Designing a nanobody against a bacterial isochorismatase hydrolase

How do you grip a helical surface where long, charged arginines stand beside tiny alanines? The arginines offer salt bridges and hydrogen bonds, while the alanines offer only shallow nonpolar contact. That is the problem at this site on a bacterial isochorismatase hydrolase. All structures and outcomes here are computed predictions, not laboratory measurements.

Target sequence: MDEHTRPEFSRSALLTIDLQRDFLDVPGTRAVLPAVRRLTAAFRAAGRPVVHVVRLYLPTAATPTPARVPARGAVPGSAGSQLADDLGGQLDHEALLAGQFQEFGPGEHAMYKPRWSAFYGTRLREHLRATGVTTVVVAGCNYPNCPRSTLVDATERDFRTVAVRDAISGWAAAADRELAGMGIACLPAADVLAGLGES

Starting nanobody: QVQLVESGGGLVQAGGSLRLSCAASGSISNFEFMGWYRQAPGKQRELVAAIFSDGVTVYADSVKGRFTISRDNAKNTVYLQMNSLKPGDTAVYYCNLEIRRGGRYSLYWGQGTQVTVSS

The predicted pose of the binder on its target:
């Protein structure tokens, strides 16, 4: 790993992508929850930011595009839009849709994203930079879409980036090679947890 | 409020062993995370070992194979067995405890115990 792309865990933040009740049936997504829970506990204990990124689908008649195809579920106000069991607090959908970061505790927030990437049309970059974050660690649902788009956008914004391969559902064999070619570190959750201990 | 008290530190020769204890004043049945950290003079605090509510453990690379974290829920205590100690292990060792209720958590720290490893 190049010196300019190597993760800096002492200045890292964890992003959890779309780990909401209505998405738990996406293949592999329930299976990553134990690793994500350990990651969130460890980042909290280390005093590092945690951002739970959520998707909310407004009931609209607008013609969908590939990036805007309405999913069945995650409707604002519904139980299915809430974060998976014990991952975070209850979502305030009105605040989130207004573009606010909802605080669950010191350094732990939720945010809404209107598209696949957590950076598209959001203030995530500003939020992360305000706390001195240089390294973005991504987990969530599911690799081909929201986590992949978020990883690419983080790299384009000069963040050091980590994909947690066993904490991202839908991980494909080619993902390691593709992401490594972009300077994105692909690590198991165990290595991320160990890296938090090495400051 | 939960209070954490570390014990078992002291002076030891390189190659020796110590066992640290972290006793909690209240129930730890709802813990999410219990960890041992260390801080050497002039350095930032770093995680050494942790145990999660599901029994999974993690270790810093610098201590793997030498240190073992364990817990005794009946005594509300977590332990750090430190073998094959090196001068680089010299630090104040702190334990912490994360208790989670719903979407909120409380994080508690002990006061620390000094470990000094002489060459």
């Amino acid at each position: 790993m190049d010196e300019h792309t190597r993760p800096e865990f002492s200045r890292s933040a964890l992003l959890t992508i779309d780990l909401q009740r209505d998405f738990l049936d996406v293949p592999g997504t329930r299976a990553v929850l134990p690793a994500v829970r350990r990651l969130t506990a460890a980042f909290r204990a280390a005093g590092r930011p945690v951002v739970h990124v959520v998707r909310l689908y407004l009931p609209t008649a607008a013609t969908p595009t590939p990036a805007r195809v309405p999913a069945r579920g995650a409707v604002p106000g519904s139980a299915g839009s809430q974060l998976a069991d014990d991952l975070g607090g209850q979502l305030d959908h009105e605040a989130l849709l207004a573009g606010q970061f909802q605080e669950f505790g010191p350094g732990e927030h939720a945010m809404y994203k209107p598209r696949w990437s957590a950076f598209y049309g959001t203030r995530l970059r500003e939020h992360l930079r305000a706390t001195g974050v240089t390294t973005v660690v991504v987990a969530g649902c599911n690799y081909p879409n929201c986590p992949r788009s978020t990883l690419v956008d983080a790299t384009e914004r000069d963040f050091r980036t980590v994909a947690v391969r066993d904490a991202i559902s839908g991980w494909a064999a080619a993902a390691d090679r593709e992401l490594a070619g972009m300077g994105i570190a692909c690590l198991p959750a165990a290595d991320v947890l160990a890296g938090l201990g090495e400051s | 409020q939960v209070q954490l008290v570390e014990s078992g530190g002291g002076l030891v020769q390189a190659g020796g062993s110590l066992r640290l204890s972290c006793a909690a004043s209240g129930s730890i049945s709802n813990f999410e995370f219990m960890g041992w950290y260390r801080q050497a003079p002039g350095k930032q605090r770093e995680l050494v070992a942790a145990i999660f509510s599901d029994g999974v453990t993690v270790y810093a690379d610098s201590v793997k194979g030498r240190f073992t974290i364990s817990r005794d829920n009946a005594k509300n205590t977590v332990y750090l067995q430190m073998n094959s100690l090196k001068p680089g292990d010299t630090a104040v060792y702190y334990c912490n405890l994360e208790i989670r209720r719903g979407g909120r958590y409380s994080l508690y720290w002990g006061q620390g115990t000094q470990v000094t490893v002489s060459s």

Numbering runs sequentially along each chain, not by an antibody scheme. At the start, the binder's Glu32, Asp54 and Glu98 pair with the target's Arg37, Arg38 and Arg44, respectively, while its Phe33 and Phe52 cover the target's Ala41 and neighboring alanines. Every substitution is in the binder, and each mutant is built on and compared with the incumbent, the best design so far.

1. V58A+Y105P is predicted to stabilize the complex and becomes the incumbent. Binder Ala58 in CDR2 still touches the target's Leu193, and Pro105 in CDR3 lies against its Arg44, as tyrosine did. Binder Arg104 now reaches the target's Phe104 and Arg44, despite the like charge of the latter. Proline may help shape the loop, but neither substitution is tested alone.

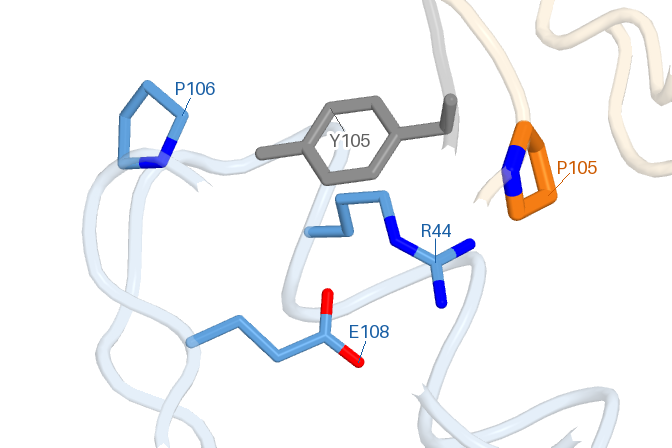
Y105P beside target Arg44, Pro106 and Glu108, with the old side chain gray, the new one orange and target residues blue. The close-ups each come from a single predicted structure, whose polar contacts are dashed; some don't hold up in repeat predictions, and the text doesn't count them.

2. F52I+D54N is predicted to be very harmful, and no reliable binding mode emerges. In the incumbent's CDR2, Phe52 spans the target's Arg38, Ala42 and Leu193, and Asp54 forms a salt bridge with that arginine. The mutant gives up both the broad ring and the negative charge, and either loss could matter.

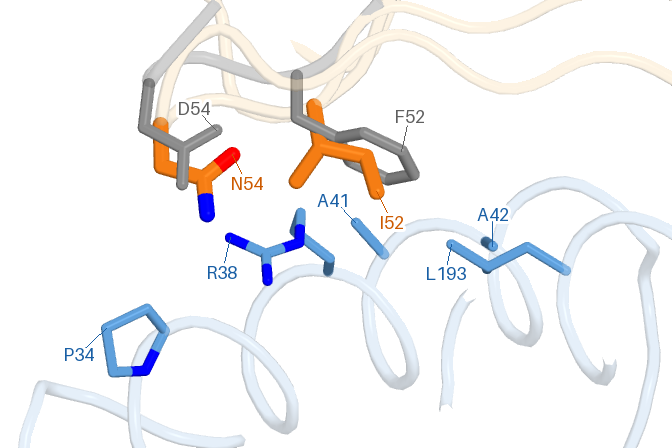
F52I+D54N laid onto the incumbent's pose, near target Arg38, Ala42 and Leu193.

3. F33V+E98L is predicted to destabilize the complex severely, leaving its geometry uncertain. Binder Phe33 in CDR1 covers the target's Ala41, Ala42 and Ala45, while Glu98 in CDR3 pairs with its Arg44 and hydrogen-bonds to the Ala45 backbone. Leucine can make neither polar interaction, a plausible cause, though valine's share is unknown.

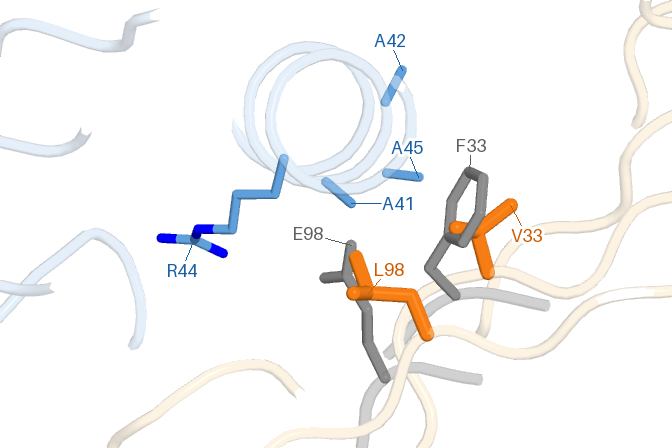
F33V+E98L with target Ala41, Ala42, Arg44 and Ala45.

4. D54Y alone is predicted to be very harmful. The nanobody no longer settles convincingly on the site. A bulky neutral ring cannot replace aspartate's salt bridge to the target's Arg38, which suggests that this position needs a short acidic side chain.

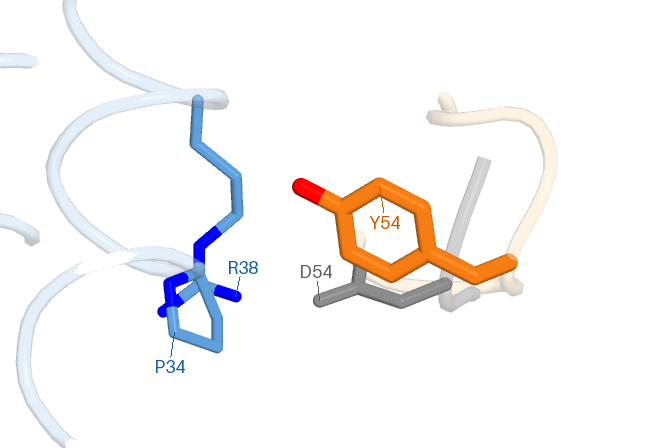
D54Y superimposed on the incumbent's pose, beside target Pro34 and Arg38.

5. With F52E+A58F, the prediction is strong destabilization and no trustworthy pose. Glutamate might seem a good partner for the target's Arg38, but it also puts charge where binder Phe52 covers the nonpolar Ala42 and Leu193. Phenylalanine at 58 may separately crowd that leucine, which alanine already reaches.

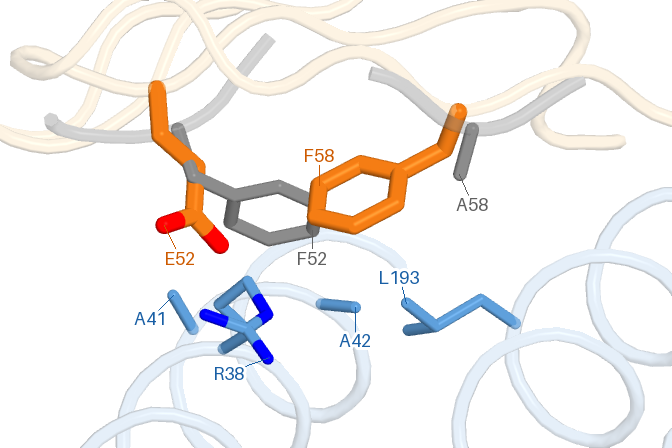
F52E+A58F placed in the incumbent's pose, near target Arg38, Ala42 and Leu193.

6. F52R+P105I is also predicted to do great harm, with no dependable docking. Arginine in place of binder Phe52 would bring positive charge up to the target's Arg38, and isoleucine removes the proline that rests on its Arg44. Repulsion and a reshaped CDR3 are both possible explanations.

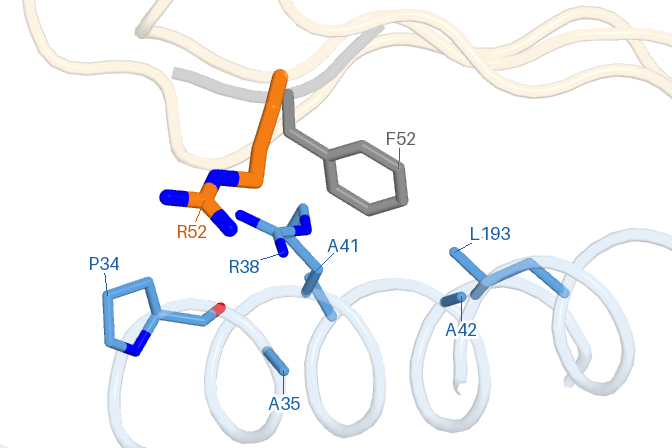
F52R overlaid on the incumbent's pose, among target Arg38, Ala41, Ala42 and Leu193.

7. E98Y is predicted to destabilize the complex greatly, and the nanobody's placement becomes uncertain. Binder Glu98 sits against the target's Ala41, Arg44 and Ala45. Tyrosine can hydrogen-bond, but its ring is probably too large to put a polar group in the same spot.

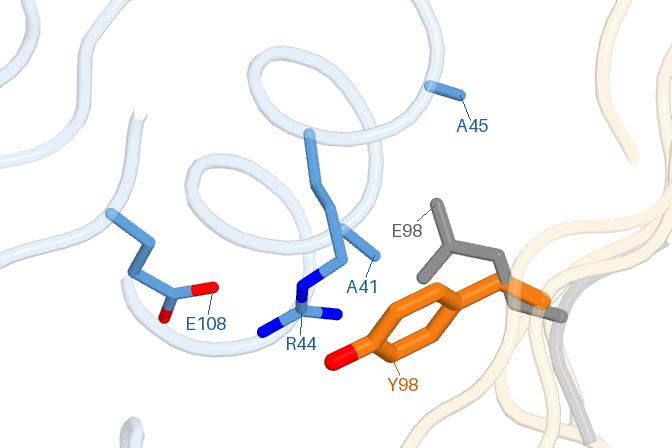
E98Y set onto the incumbent's pose, with target Ala41, Arg44 and Ala45.

8. R100P is predicted to be very harmful, giving no credible complex. Binder Arg100 in CDR3 lies near the like-charged target Arg37, so removing it looks attractive, and the contacts do not explain the result. Proline, which restricts the backbone and lacks an amide hydrogen, may distort the loop here.

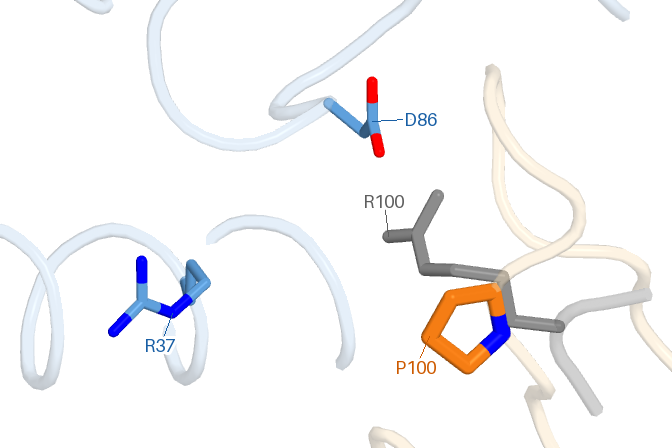
R100P near target Arg37 and Asp86.

9. E98Q is predicted to stabilize the complex greatly and is carried forward. The salt bridge to the target's Arg44 becomes a hydrogen bond, and the backbone hydrogen bond moves from its Ala45 to Ala41. Binder Phe52 leaves target Ala42, but the framework gains hydrogen bonds: Tyr37 to the target's Ala42 backbone, Glu46 to its Ser199, and Leu47 to its Leu196, backbone to backbone. Glutamine keeps glutamate's reach and can both donate and accept hydrogen bonds, which seems to suit this spot better than a charge or tyrosine's bulk.

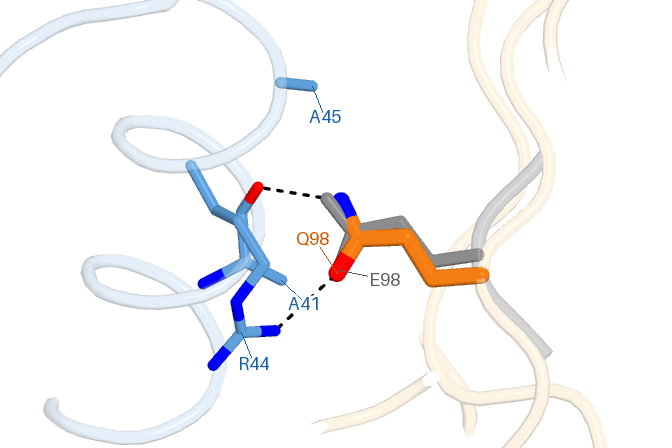
E98Q with target Ala41, Arg44 and Ala45.

10. For P105E, the predicted effect is severe destabilization, with no well-defined pose. Binder Pro105 rests on the target's Arg44, yet offering that arginine an acid does not pay. The loop may miss having a ring here, or the nearby target Glu108 may repel the new charge.

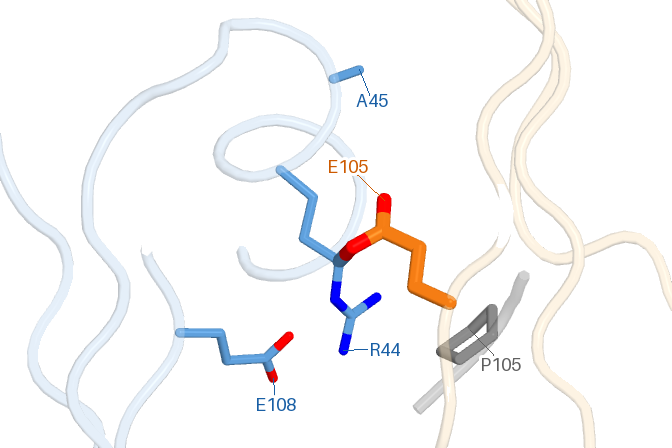
P105E beside target Arg44, Ala45 and Glu108.

11. F33W+L107V is predicted to be very harmful. Binder Trp33 covers the same target alanines as phenylalanine, and Val107 in CDR3 touches the target's Arg44, as leucine did. Despite small gains elsewhere, binder Tyr37 loses its hydrogen bond to target Ala42 and its contact with Ala46. The larger ring might prop the framework away, but the contacts do not settle the cause.

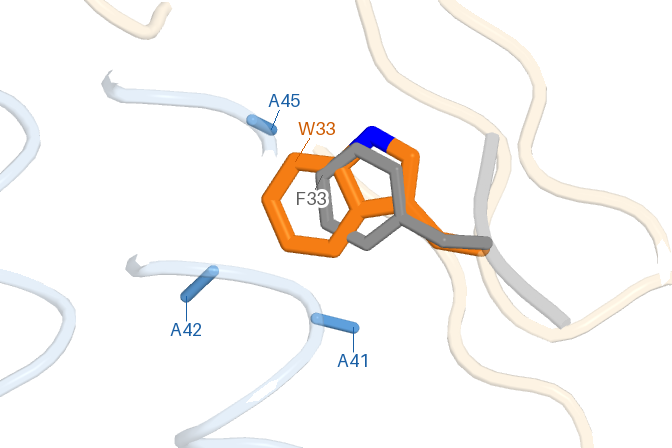
F33W against target Ala41, Ala42 and Ala45.

12. F52I+S53D is predicted to destabilize the complex sharply, and no clear binding mode remains. Binder Ser53 in CDR2 only grazes the target's Arg37, and an acid there evidently cannot rescue a mutant lacking the ring against its Arg38 and Leu193. Every replacement of Phe52 so far fares badly, though always alongside another substitution.

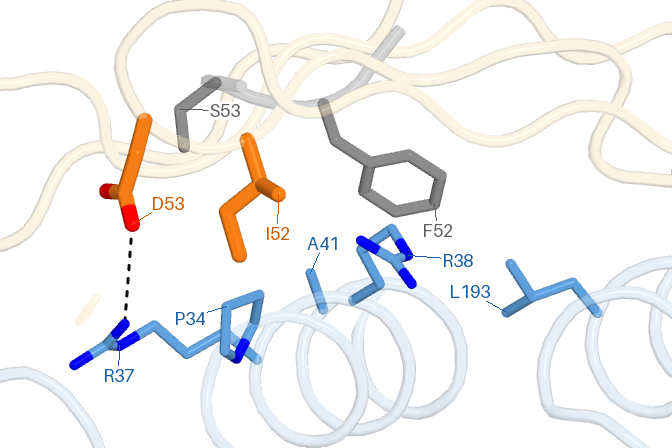
F52I+S53D mapped onto the incumbent's pose, near target Arg37, Arg38 and Leu193.

13. F33A+I99L is predicted to be helpful and becomes the incumbent. Binder Ala33 gives up the ring's coverage of the target alanines and just brushes Ala41, while position 99 in CDR3 has no persistent target contact before or after. In the framework, Lys43 gains contact with the target's Ser199, and Gln44 and Arg45 with its Arg48. Binder Tyr37 and Arg104 lose hydrogen bonds to the target backbone. Less bulk at 33 may let the nanobody reseat, although the credit belongs to the pair.

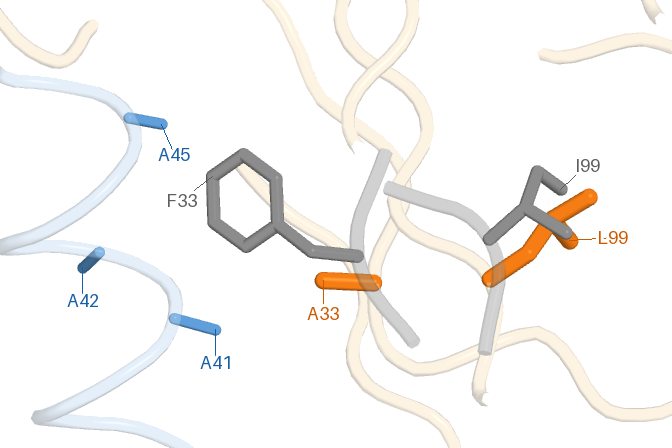
F33A+I99L with target Ala41, Ala42 and Ala45.

14. R100F+R104V is predicted to destabilize the complex. By now binder Arg100 forms a salt bridge with the target's Asp85, and Arg104 forms one with its Glu108 while lying along Arg44, Phe104 and Gly105. In the mutant, Phe100 touches target Asp86 and Val104 makes no lasting contact. The lost salt bridges and packing apparently outweigh any relief of repulsion from the target's arginines.

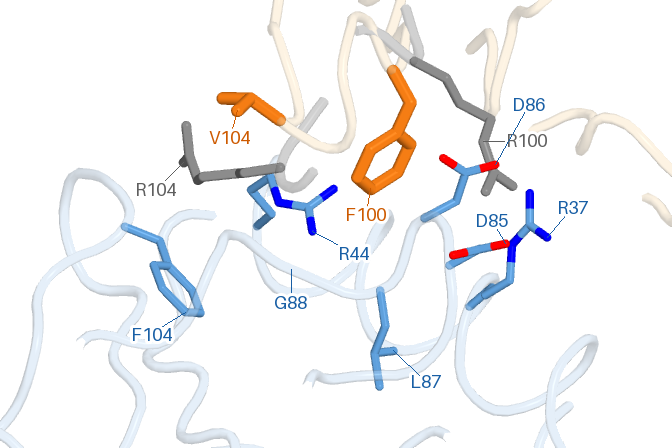
R100F+R104V near target Arg37, Arg44, Asp85, Asp86 and Phe104.

15. E32I+M34V, in CDR1, is predicted to be harmless but brings no clear gain, so the incumbent stays. Binder position 32 trades its salt bridge with the target's Arg37 for contact with its Asp86, and position 34 has no steady target contact either way. That bridge seems dispensable, perhaps offset by new framework contacts with the target's Ser10 and Ala45.

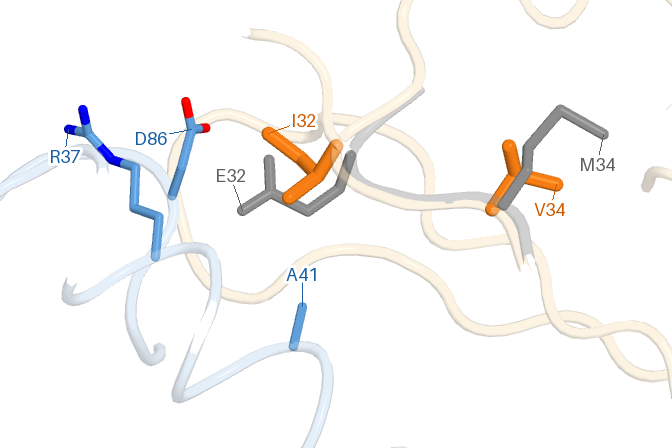
E32I+M34V near target Arg37, Ala41 and Asp86.

16. S53P is predicted to leave stability about unchanged and is not kept. Serine's faint contact with the target's Arg37 disappears, and binder Phe52 slips off its Ala41 and Leu193, while binder Arg104 regains a backbone hydrogen bond with target Gly88. These shifts may roughly cancel.

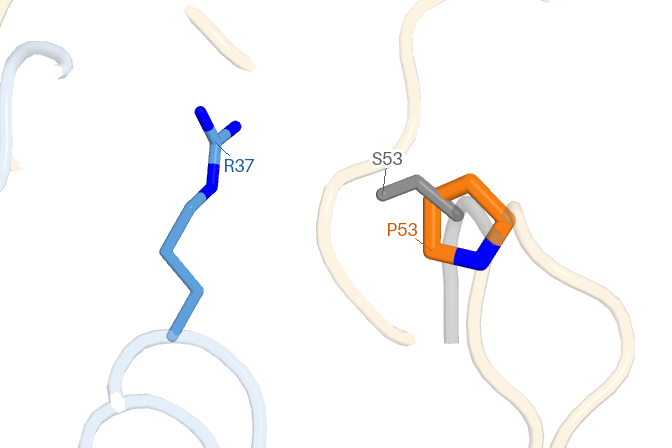
S53P beside target Arg37.

The best design overall is mutant 13, carrying F33A+V58A+E98Q+I99L+Y105P. Its interface is modelled with confidence, and it is predicted to form a far more stable complex than the starting nanobody.

Final nanobody: QVQLVESGGGLVQAGGSLRLSCAASGSISNFEAMGWYRQAPGKQRELVAAIFSDGVTAYADSVKGRFTISRDNAKNTVYLQMNSLKPGDTAVYYCNLQLRRGGRPSLYWGQGTQVTVSS

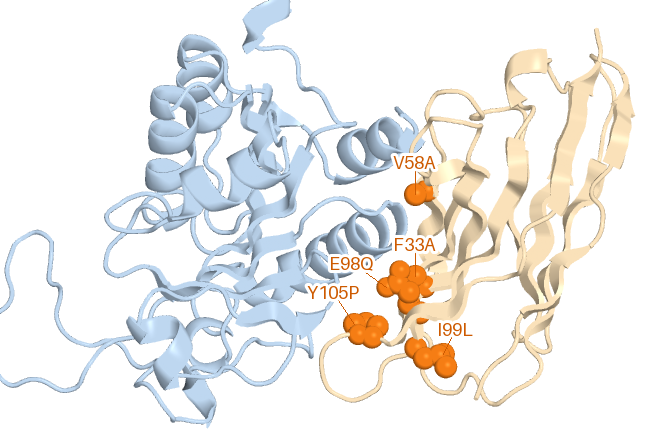
The final complex, with the target pale blue, the binder pale orange and the side chains changed from the start as orange spheres.

So what does this target want? The predictions favor a short acid at binder position 54 for the target's Arg38, and a neutral amide at 98 for its Arg44 and Ala41 backbone. Both positions have support from single substitutions. Evidence from paired substitutions favors an aromatic ring at 52 across the target's Arg38 and Leu193, small side chains at 33 and 58, and arginines at 100 and 104 reaching its Asp85 and Glu108. Pro105 suits the contact with target Arg44, and the binder's framework residues 43 to 47 extend the modelled interface to the target's Arg48 and C-terminal end. Positions 32, 34 and 53 look more forgiving.

The predictions argue against tyrosine at binder position 54 or 98, proline at 100, glutamate at 105 and, less certainly, charge at 52 or extra bulk at 33. Above all, they do not favor giving every target arginine an acid, since the largest predicted gain comes from exchanging a salt bridge for neutral hydrogen bonds.